# Nanobody design against a MarR-type domain protein

The target is an HTH marR-type domain-containing protein from Sphaerotilaceae.

Target sequence: MTEDARRGRAGNSPQRVDAAASRSAPRSLASPGALFGSPEFLFRRAHQLAVAAFSESCRHLDLTPSQYAVLFMLREVGDASQNELGRMVALDRSTTSVVLRSLSERRLVREHADPTDLRKKRLRLSDAGRLLLGEAERLCASSSRQLLDTLGQEKAAQLLDLLVELSNGARPQGPG

Starting nanobody, numbered sequentially along the chain: EVQLVESGGGLVQAGGSLRLSCVASGITGSLAVQAWYRQPPGNERDWVATIVFNVIVYADSVKGRFTVSRDNAKNTLYLQMNSLEPEDTATYYCWDQQRKIWGQGTLVTVSS

Computed backbone of the complex, before any changes:
């Protein structure tokens, strides 16, 4: 738990010649088997990078990646319930509600009653939402490519393919 | 080059069933976001269903009658159509969102 550079002075275990002069070193932040090498941490770091790239590209549109995803899927499916949208874009119910409220307040989506259950709401894209999505889509394509450029084209394609495979729950291929 | 080829269309009487297939060839990665659309004679192309990874969403007009499935090992998307009605008559197309390509379509005719 406690750690760090402040502790470095006093009597540690001098079990080897080089250790006699050394202090306890903290573990490498990239060390395998530590938190920082785990999938849950690495995916969160990668997500933060993607969000930052999107925000940089779409700053003047005042649009978040979650808002963009909802607008995108509404264009694709025409209309959908809140639950369907959340499932399609991988957002929990409370986050989906917040996103939809924000988009409705900006008049980018319109609500209407579900004809099969008037207590439920369905959403569709407004004309303004469609126009904003078109602008964001152009900017997002640039952002996505720029984010992965540091890996090079081959590694970027491989990374995206592996993430799709993981998300599909696809079984590993045989030895390759 | 990536191609989508639909098959399984044909003439069927109302109340019948058909299973459409969409085979993707030339794919170098995985399939994730695909859809079925249909174009009735003389009309615009209408959305039928979308699959997003393991999530499937249907148009209201087909819910309960149509079922989408996908075999990722064969790169094949299916549309099982049951309880067919004359209003289901259309050319059915599959769409790959990632690659932004359409298939060439397969005609389904539902007679009274």
């Amino acid at each position: 738990m406690t750690e760090d550079a402040r502790r470095g002075r006093a009597g540690n275990s001098p079990q080897r010649v080089d250790a006699a002069a050394s202090r306890s070193a903290p573990r490498s932040l990239a060390s395998p088997g530590a938190l920082f090498g785990s999938p849950e941490f690495l995916f969160r770091r990668a997500h933060q990078l993607a969000v930052a790239a999107f925000s940089e590209s779409c700053r003047h549109l005042d649009l978040t990646p979650s808002q963009y995803a909802v607008l995108f899927m509404l264009r694709e499916v025409g209309d959908a319930s809140q639950n369907e949208l959340g499932r399609m874009v991988a957002l929990d119910r409370s986050t989906t509600s917040v996103v939809l409220r924000s988009l409705s307040e900006r008049r980018l989506v319109r609500e209407h009653a579900d004809p099969t259950d008037l207590r439920k709401k369905r959403l569709r894209l407004s004309d303004a939402g469609r126009l904003l999505l078109g602008e964001a889509e152009r900017l997002c394509a640039s952002s996505s490519r720029q984010l992965l450029d540091t890996l090079g084209q081959e590694k970027a394609a491989q990374l995206l393919d592996l993430l799709v495979e993981l998300s599909n729950g696809a079984r590993p291929q045989g030895p390759g | 080059e990536v191609q989508l080829v639909e098959s399984g269309g044909g003439l069927v009487q109302a109340g019948g069933s058909l299973r459409l297939s969409c085979v993707a060839s030339g794919i170098t990665g995985s399939l994730a976001v695909q859809a079925w659309y249909r174009q009735p004679p003389g009309n615009e192309r209408d959305w039928v269903a979308t699959i997003v990874f393991n999530v499937i969403v249907y148009a209201d007009s087909v819910k309960g009658r149509f079922t989408v499935s996908r075999d990722n090992a064969k790169n094949t998307l299916y549309l099982q159509m049951n309880s067919l009605e004359p209003e289901d008559t259309a050319t059915y197309y599959c769409w790959d969102q990632q690659r932004k390509i359409w298939g060439q379509g397969t005609l389904v005719t539902v007679s009274s």

All structures and binding changes here are computed predictions, not measurements.

## Design 1: Gly29Arg

The first mutation is Gly29Arg, in the binder's CDR1, where glycine only grazes the target's Asp161. My read is a predicted gain in affinity. Arginine lies against the target's Ala157 and Asp161, so the gain probably comes from reaching helix surface that glycine leaves uncovered. This variant becomes the current lead.

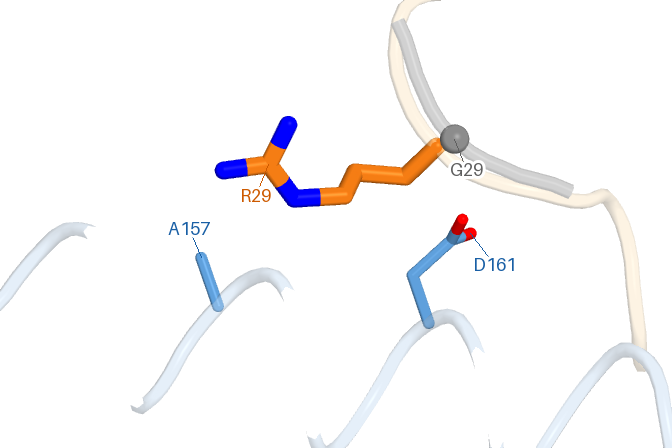
Gly29Arg beside the target's Ala157 and Asp161, with the old side chain gray, the new one orange and target residues blue. These views use one predicted model apiece and draw its polar contacts as dashes; only those that persist from model to model count as bonds in the text.

## Design 2: Val52Ser, Val55Glu, Trp95Lys

In CDR2, Val52 rests on the target's Met88 and Val55 on its Arg87, while Trp95 in CDR3 brushes its Glu76. With Val52Ser, Val55Glu and Trp95Lys, the modelled interaction is essentially unaffected. Ser52 hydrogen-bonds to the Met88 backbone, and Glu55 and Lys95 form salt bridges with Arg87 and Glu76. These polar contacts may only repay the cost of shedding water and losing hydrophobic surface. The current lead stands.

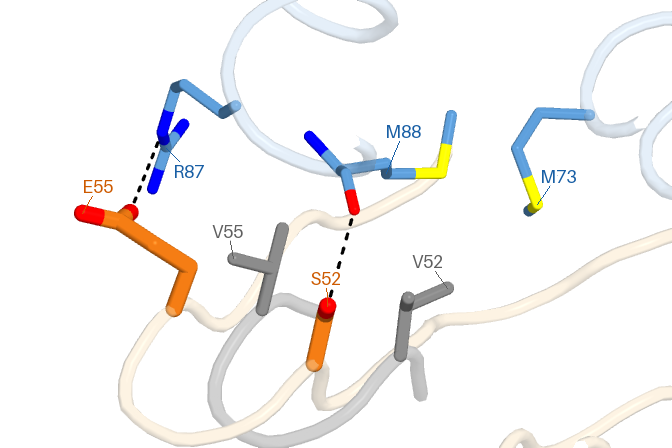
Val55Glu and Val52Ser with the target's Met73, Arg87 and Met88.

## Design 3: Gln97Leu

Gln97Leu replaces a CDR3 glutamine that touches the target's Phe72 and Glu76 and hydrogen-bonds to the latter. Judged against the current lead, the predicted hold is firmer. Leucine keeps both neighbours but gives up the hydrogen bond, suggesting that a nonpolar partner for the Phe72 ring is worth more. Leu97 joins Arg29 in the current lead.

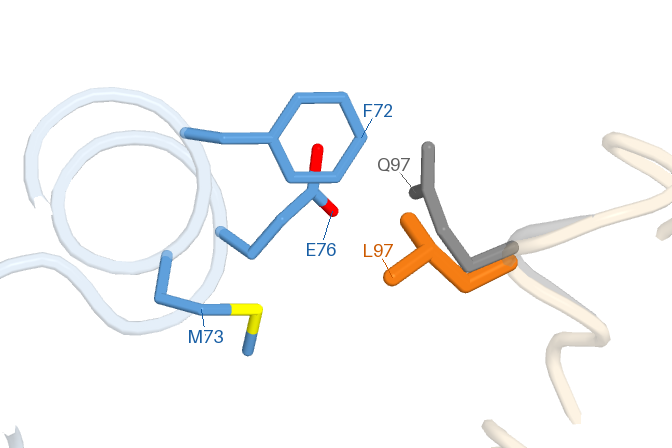
Gln97Leu with the target's Phe72, Met73 and Glu76.

## Design 4: Ser30Arg, Leu31Thr, Ala32Gly

Ser30 touches the target's Val164 and makes a backbone hydrogen bond to its Asp161. Leu31 makes one to the target's Asn168, and Ala32 skims Val164 and Asn168. Together, Ser30Arg, Leu31Thr and Ala32Gly render the binder more potent in the prediction.

Both backbone bonds survive, and Arg30 stretches across Asp161, Val164 and Glu165, forming a salt bridge with the last. Thr31 and Gly32 contact what their predecessors did. A long cationic side chain suits this acidic helix, but this design cannot apportion the credit. All three mutations are carried forward.

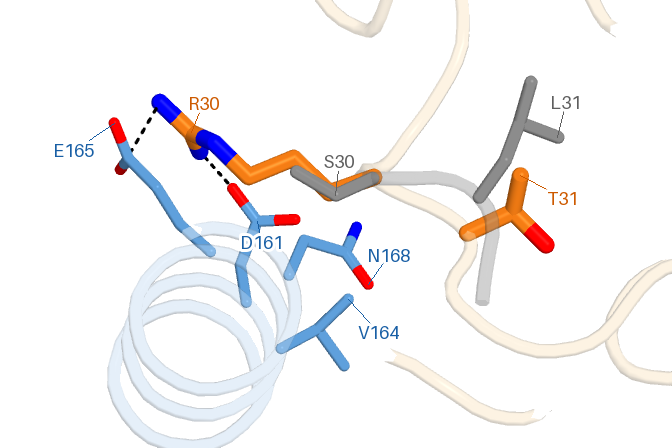
Ser30Arg and Leu31Thr with the target's Asp161, Val164, Glu165 and Asn168.

## Design 5: Arg30Thr, Val55Ile, Tyr58Trp

Arg30 spans the target's Asp161, Val164 and Glu165, Val55 meets its Arg87 and Met88, and Tyr58 has no lasting contact. For Arg30Thr, Val55Ile and Tyr58Trp, I read a large predicted loss in affinity. Thr30 retains only Val164, Ile55 only Arg87, and Trp58 finds the target's terminal Gly176. The binder's Lys63 also loses its salt bridge to the target's Glu84. Shortening residue 30 plausibly contributes, though no mutation is isolated. None is kept.

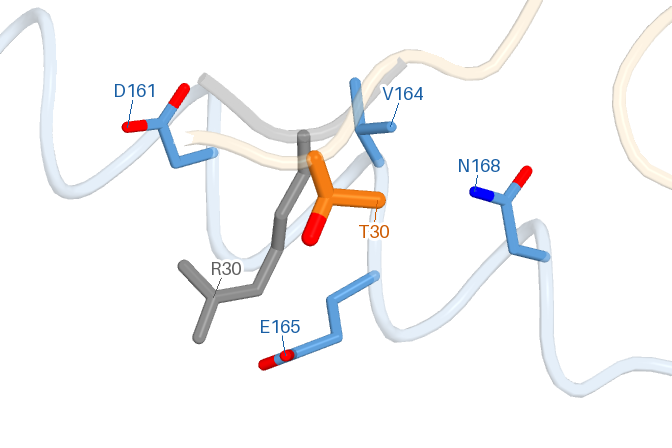
Arg30Thr with the target's Asp161, Val164, Glu165 and Asn168.

## Design 6: Asn54Phe, Val55Glu, Val57Trp

Asn54 sits lightly against the target's Ser167 and its Ala170 to Gln173 loop. Val55 contacts the target's Arg87 and Met88, and Val57 its Glu84 and Met88. With Asn54Phe, Val55Glu and Val57Trp, the computed interaction suffers badly. The binder cannot be placed reliably, so there are no new contacts to interpret. The added aromatic bulk may crowd CDR2. The current lead is unchanged.

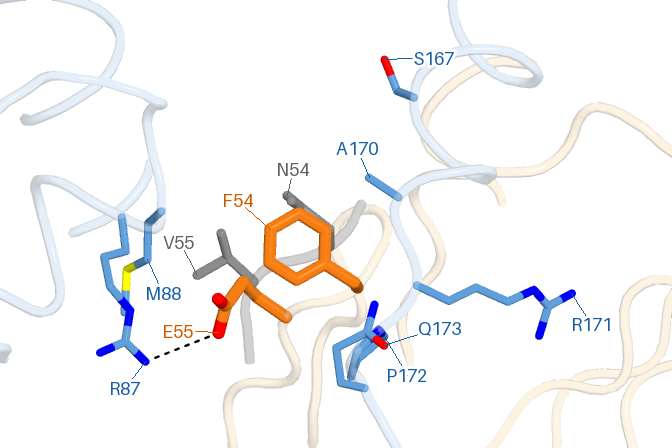
Asn54Phe and Val55Glu with the target's Arg87, Met88, Ser167 and Ala170 to Gln173.

## Design 7: Asn54Phe

Here Asn54Phe alone replaces the asparagine that skirts the target's Ser167 and the loop beyond it. The predicted hold is far looser than the current lead's. Phe54 does settle against the target's Ala170 and Pro172, so the contacts do not explain the loss. Asparagine may support a CDR2 turn that phenylalanine distorts, and it stays.

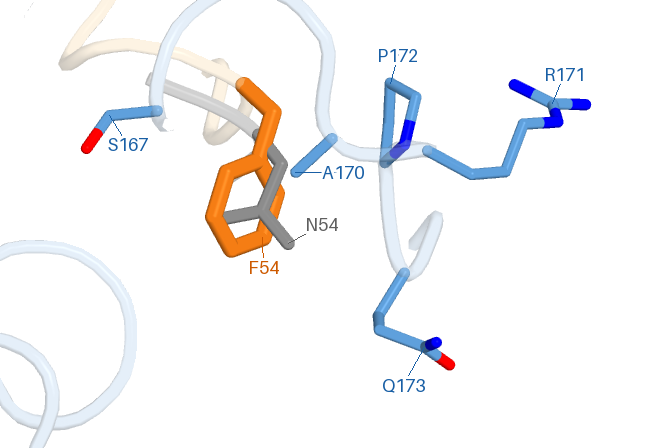
Asn54Phe with the target's Ser167 and Ala170 to Gln173.

## Design 8: Arg30His

Arg30His changes the residue that covers the target's Asp161 and Val164 and pairs with its Glu165. It leaves the binder neither more nor less potent in the model. Histidine touches the same residues and keeps the backbone bond, trading the salt bridge for another hydrogen bond to Asp161. The binder's Asn54 also bonds to the backbone of the target's Ala170. Coverage and polar contact seem to matter more than that particular salt bridge. Arg30 remains.

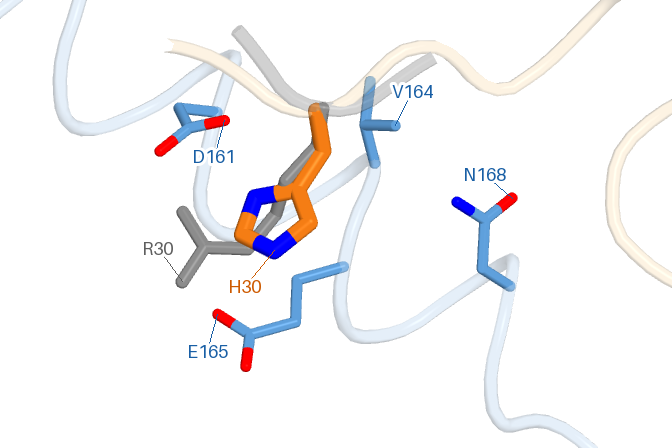
Arg30His with the target's Asp161, Val164, Glu165 and Asn168.

## Design 9: Thr50Leu, Val55Glu, Val57Trp

Thr50 just reaches the target's Met73 and Val77, while Val55 and Val57 share its Met88 and touch Arg87 and Glu84 respectively. My read on Thr50Leu, Val55Glu and Val57Trp is a predicted loss in affinity.

Leu50 meets Met73 and Met88, Glu55 forms a salt bridge with Arg87, and Trp57 spreads over Glu84, Arg87 and Met88. However, the binder's Val52 leaves Met88 and Arg30 loses its backbone bond to the target's Asp161. The larger side chains may shift the whole nanobody. The set is dropped.

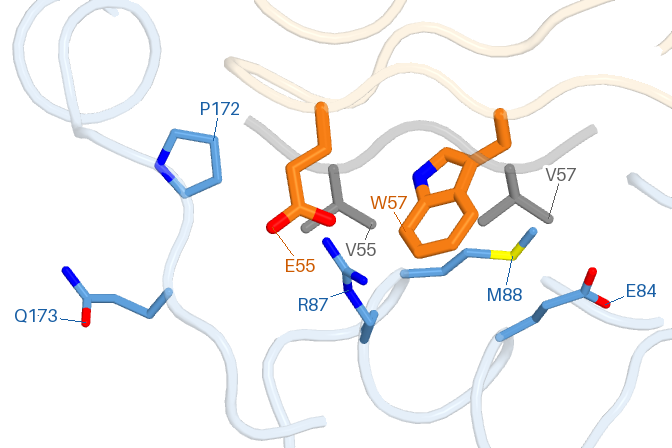
Val57Trp and Val55Glu with the target's Glu84, Arg87, Met88, Pro172 and Gln173.

## Design 10: Asn54Phe, Arg99Asn, Lys100Phe

Asn54 borders the target's Ala170 to Gln173 loop, whereas Arg99 and Lys100 in CDR3 make no persistent contact in the current lead. With Asn54Phe, Arg99Asn and Lys100Phe, the modelled interaction suffers heavily. Phe54 leans on Ala170 and the target's Arg171, and neither new CDR3 residue engages. Asn54Phe causes a large drop by itself, so it could account for this one. Nothing is carried forward.

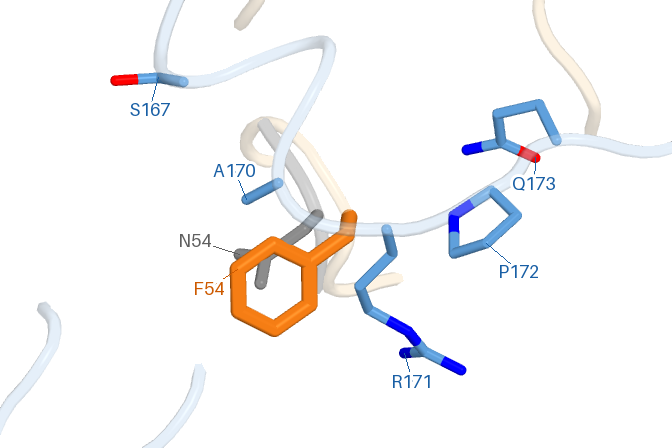
Asn54Phe with the target's Ser167 and Ala170 to Gln173.

## Design 11: Arg30Lys, Phe53Trp, Ile56Thr

Arg30 engages the target's Asp161, Val164 and Glu165, Phe53 lies against its Val164 and Ser167, and Ile56 grazes its Arg87. Arg30Lys, Phe53Trp and Ile56Thr give a much looser predicted hold. No dependable binding arrangement emerges. Tryptophan might be too large for the spot beside Val164, but the cause cannot be assigned. The current lead stands.

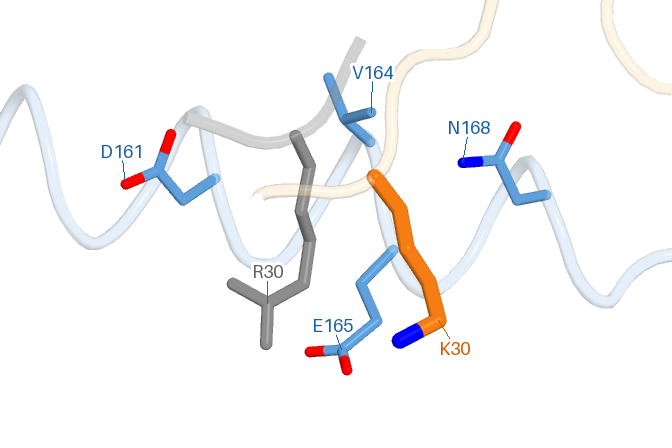
Arg30Lys with the target's Asp161, Val164, Glu165 and Asn168.

## Design 12: Arg30Asn

Arg30Asn puts a short amide where arginine bonds to the target's Asp161 and Glu165 and covers its Val164. The binder is predicted to become less potent. Asn30 only brushes Val164, Glu165 and the target's Asn168, and both bonds are gone. Given that histidine serves, polarity alone appears insufficient, and the side chain probably must also lie along the helix. Arg30 is retained.

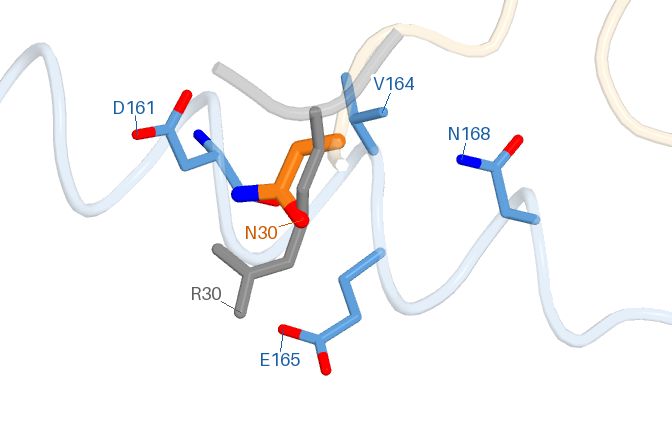
Arg30Asn with the target's Asp161, Val164, Glu165 and Asn168.

## Design 13: Val57Trp

Val57Trp, now alone, enlarges the residue touching the target's Glu84 and Met88. I read a large predicted loss in affinity. Trp57 keeps only Met88, the binder's Val52 and Val55 both lose that methionine, and Arg30 loses its backbone bond to the target's Asp161. The indole seems to displace its neighbours. Design 9 suffers less, so its other mutations may partly compensate. Val57 stays.

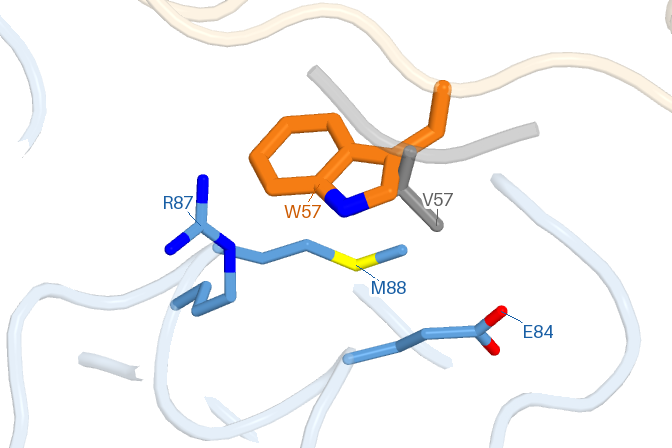
Val57Trp with the target's Glu84, Arg87 and Met88.

## Design 14: Gly32Ala

Gly32Ala restores the starting residue where glycine makes glancing contact with the target's Val164 and Asn168. The computed interaction suffers. Alanine's own contacts are equally faint, but the binder's Arg30 loses its bonds to the target's Asp161 and Glu165 and picks up its Leu160. Glycine probably allows a CDR1 shape that positions the arginine, and it is kept.

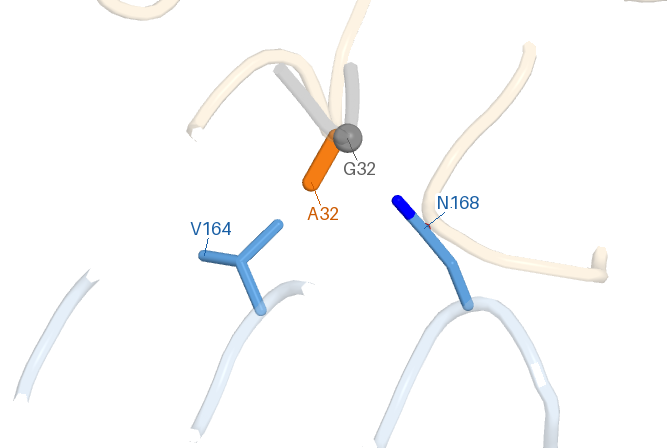
Gly32Ala with the target's Val164 and Asn168.

## Design 15: Val52Tyr

Val52Tyr swaps a compact residue resting on the target's Met88 for an aromatic one. Against the current lead, the predicted hold is far looser. The model finds no convincing placement for the binder. Since serine is tolerated here within design 2, size is the likely problem. Val52 remains.

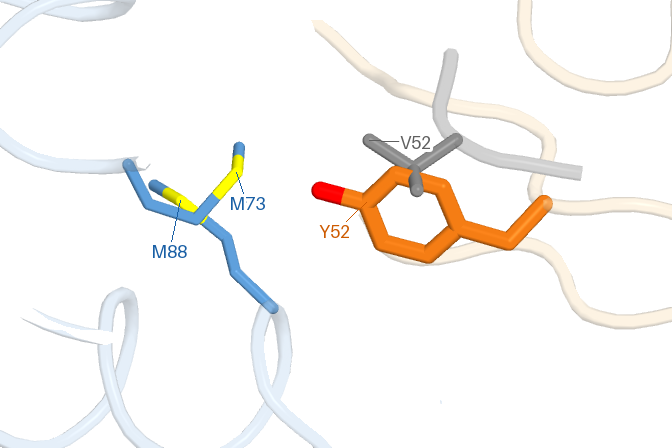
Val52Tyr with the target's Met73 and Met88.

## Design 16: Asn54Gly

Asn54Gly removes the side chain that skims the target's Ser167 and Ala170 to Gln173. It renders the binder less potent in the prediction. Gly54 makes no lasting contact, and farther off the binder's Arg30 and Tyr37 lose hydrogen bonds to the target's Asp161 and Glu76. With both a smaller and a larger replacement faring worse, asparagine may help set the loop's shape. It is retained.

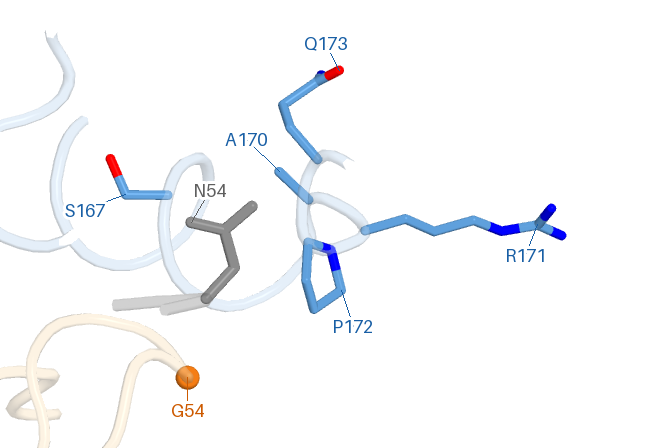
Asn54Gly with the target's Ser167 and Ala170 to Gln173.

## Design 17: Thr50Leu, Asn54Phe, Val55Glu

Thr50 lightly touches the target's Met73 and Val77, Asn54 borders its Ala170 to Gln173 loop, and Val55 meets its Arg87 and Met88. My read on Thr50Leu, Asn54Phe and Val55Glu is a large predicted loss in affinity. Leu50 reaches Met73 and Met88 and Phe54 touches Ala170, but Glu55 scarcely meets Arg87. The binder's Arg30 loses its bonds to the target's Asp161 and Glu165. Phe54 is again the likeliest cause, and the set is dropped.

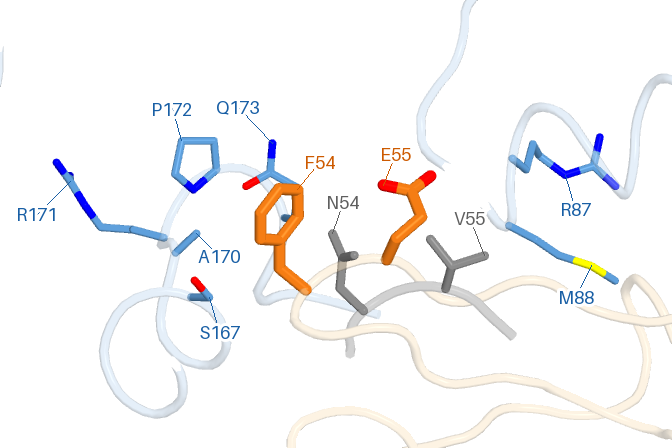
Asn54Phe and Val55Glu with the target's Arg87, Met88, Ser167 and Ala170 to Gln173.

## The final design and what the target wants

The best overall is design 4, carrying Gly29Arg, Ser30Arg, Leu31Thr, Ala32Gly and Gln97Leu. It is predicted to bind far better than the starting nanobody, although its modelled interface is only moderately confident.

Final sequence: EVQLVESGGGLVQAGGSLRLSCVASGITRRTGVQAWYRQPPGNERDWVATIVFNVIVYADSVKGRFTVSRDNAKNTLYLQMNSLEPEDTATYYCWDLQRKIWGQGTLVTVSS

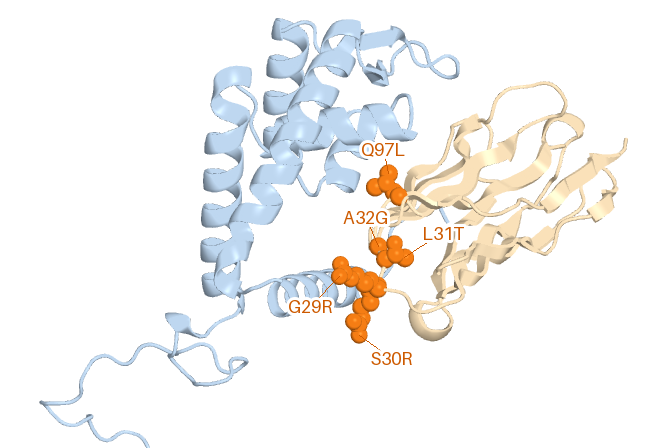
The final complex, with the target pale blue, the binder pale orange and side chains that differ from the start as orange spheres.

Along the target helix bearing Asp161, Val164, Glu165 and Asn168, the predictions favor arginine at binder position 29, arginine or histidine at 30, and glycine at 32. The Thr31 backbone and Phe53 also hold this helix, though neither is tested alone. Beside the target's Phe72, they favor leucine over glutamine at 97.

The binder's Tyr37 and Trp95 hydrogen-bond to the target's Glu76, Trp47 rests on its Val77, and Lys63 pairs with its Glu84. Around the target's Met88, the predictions favor keeping the compact valines at 52, 55 and 57, with asparagine at 54.

They argue against bulky aromatics at 52, 54 and 57, glycine at 54, asparagine at 30, and new CDR2 contacts that come at the expense of CDR1's grip on its helix.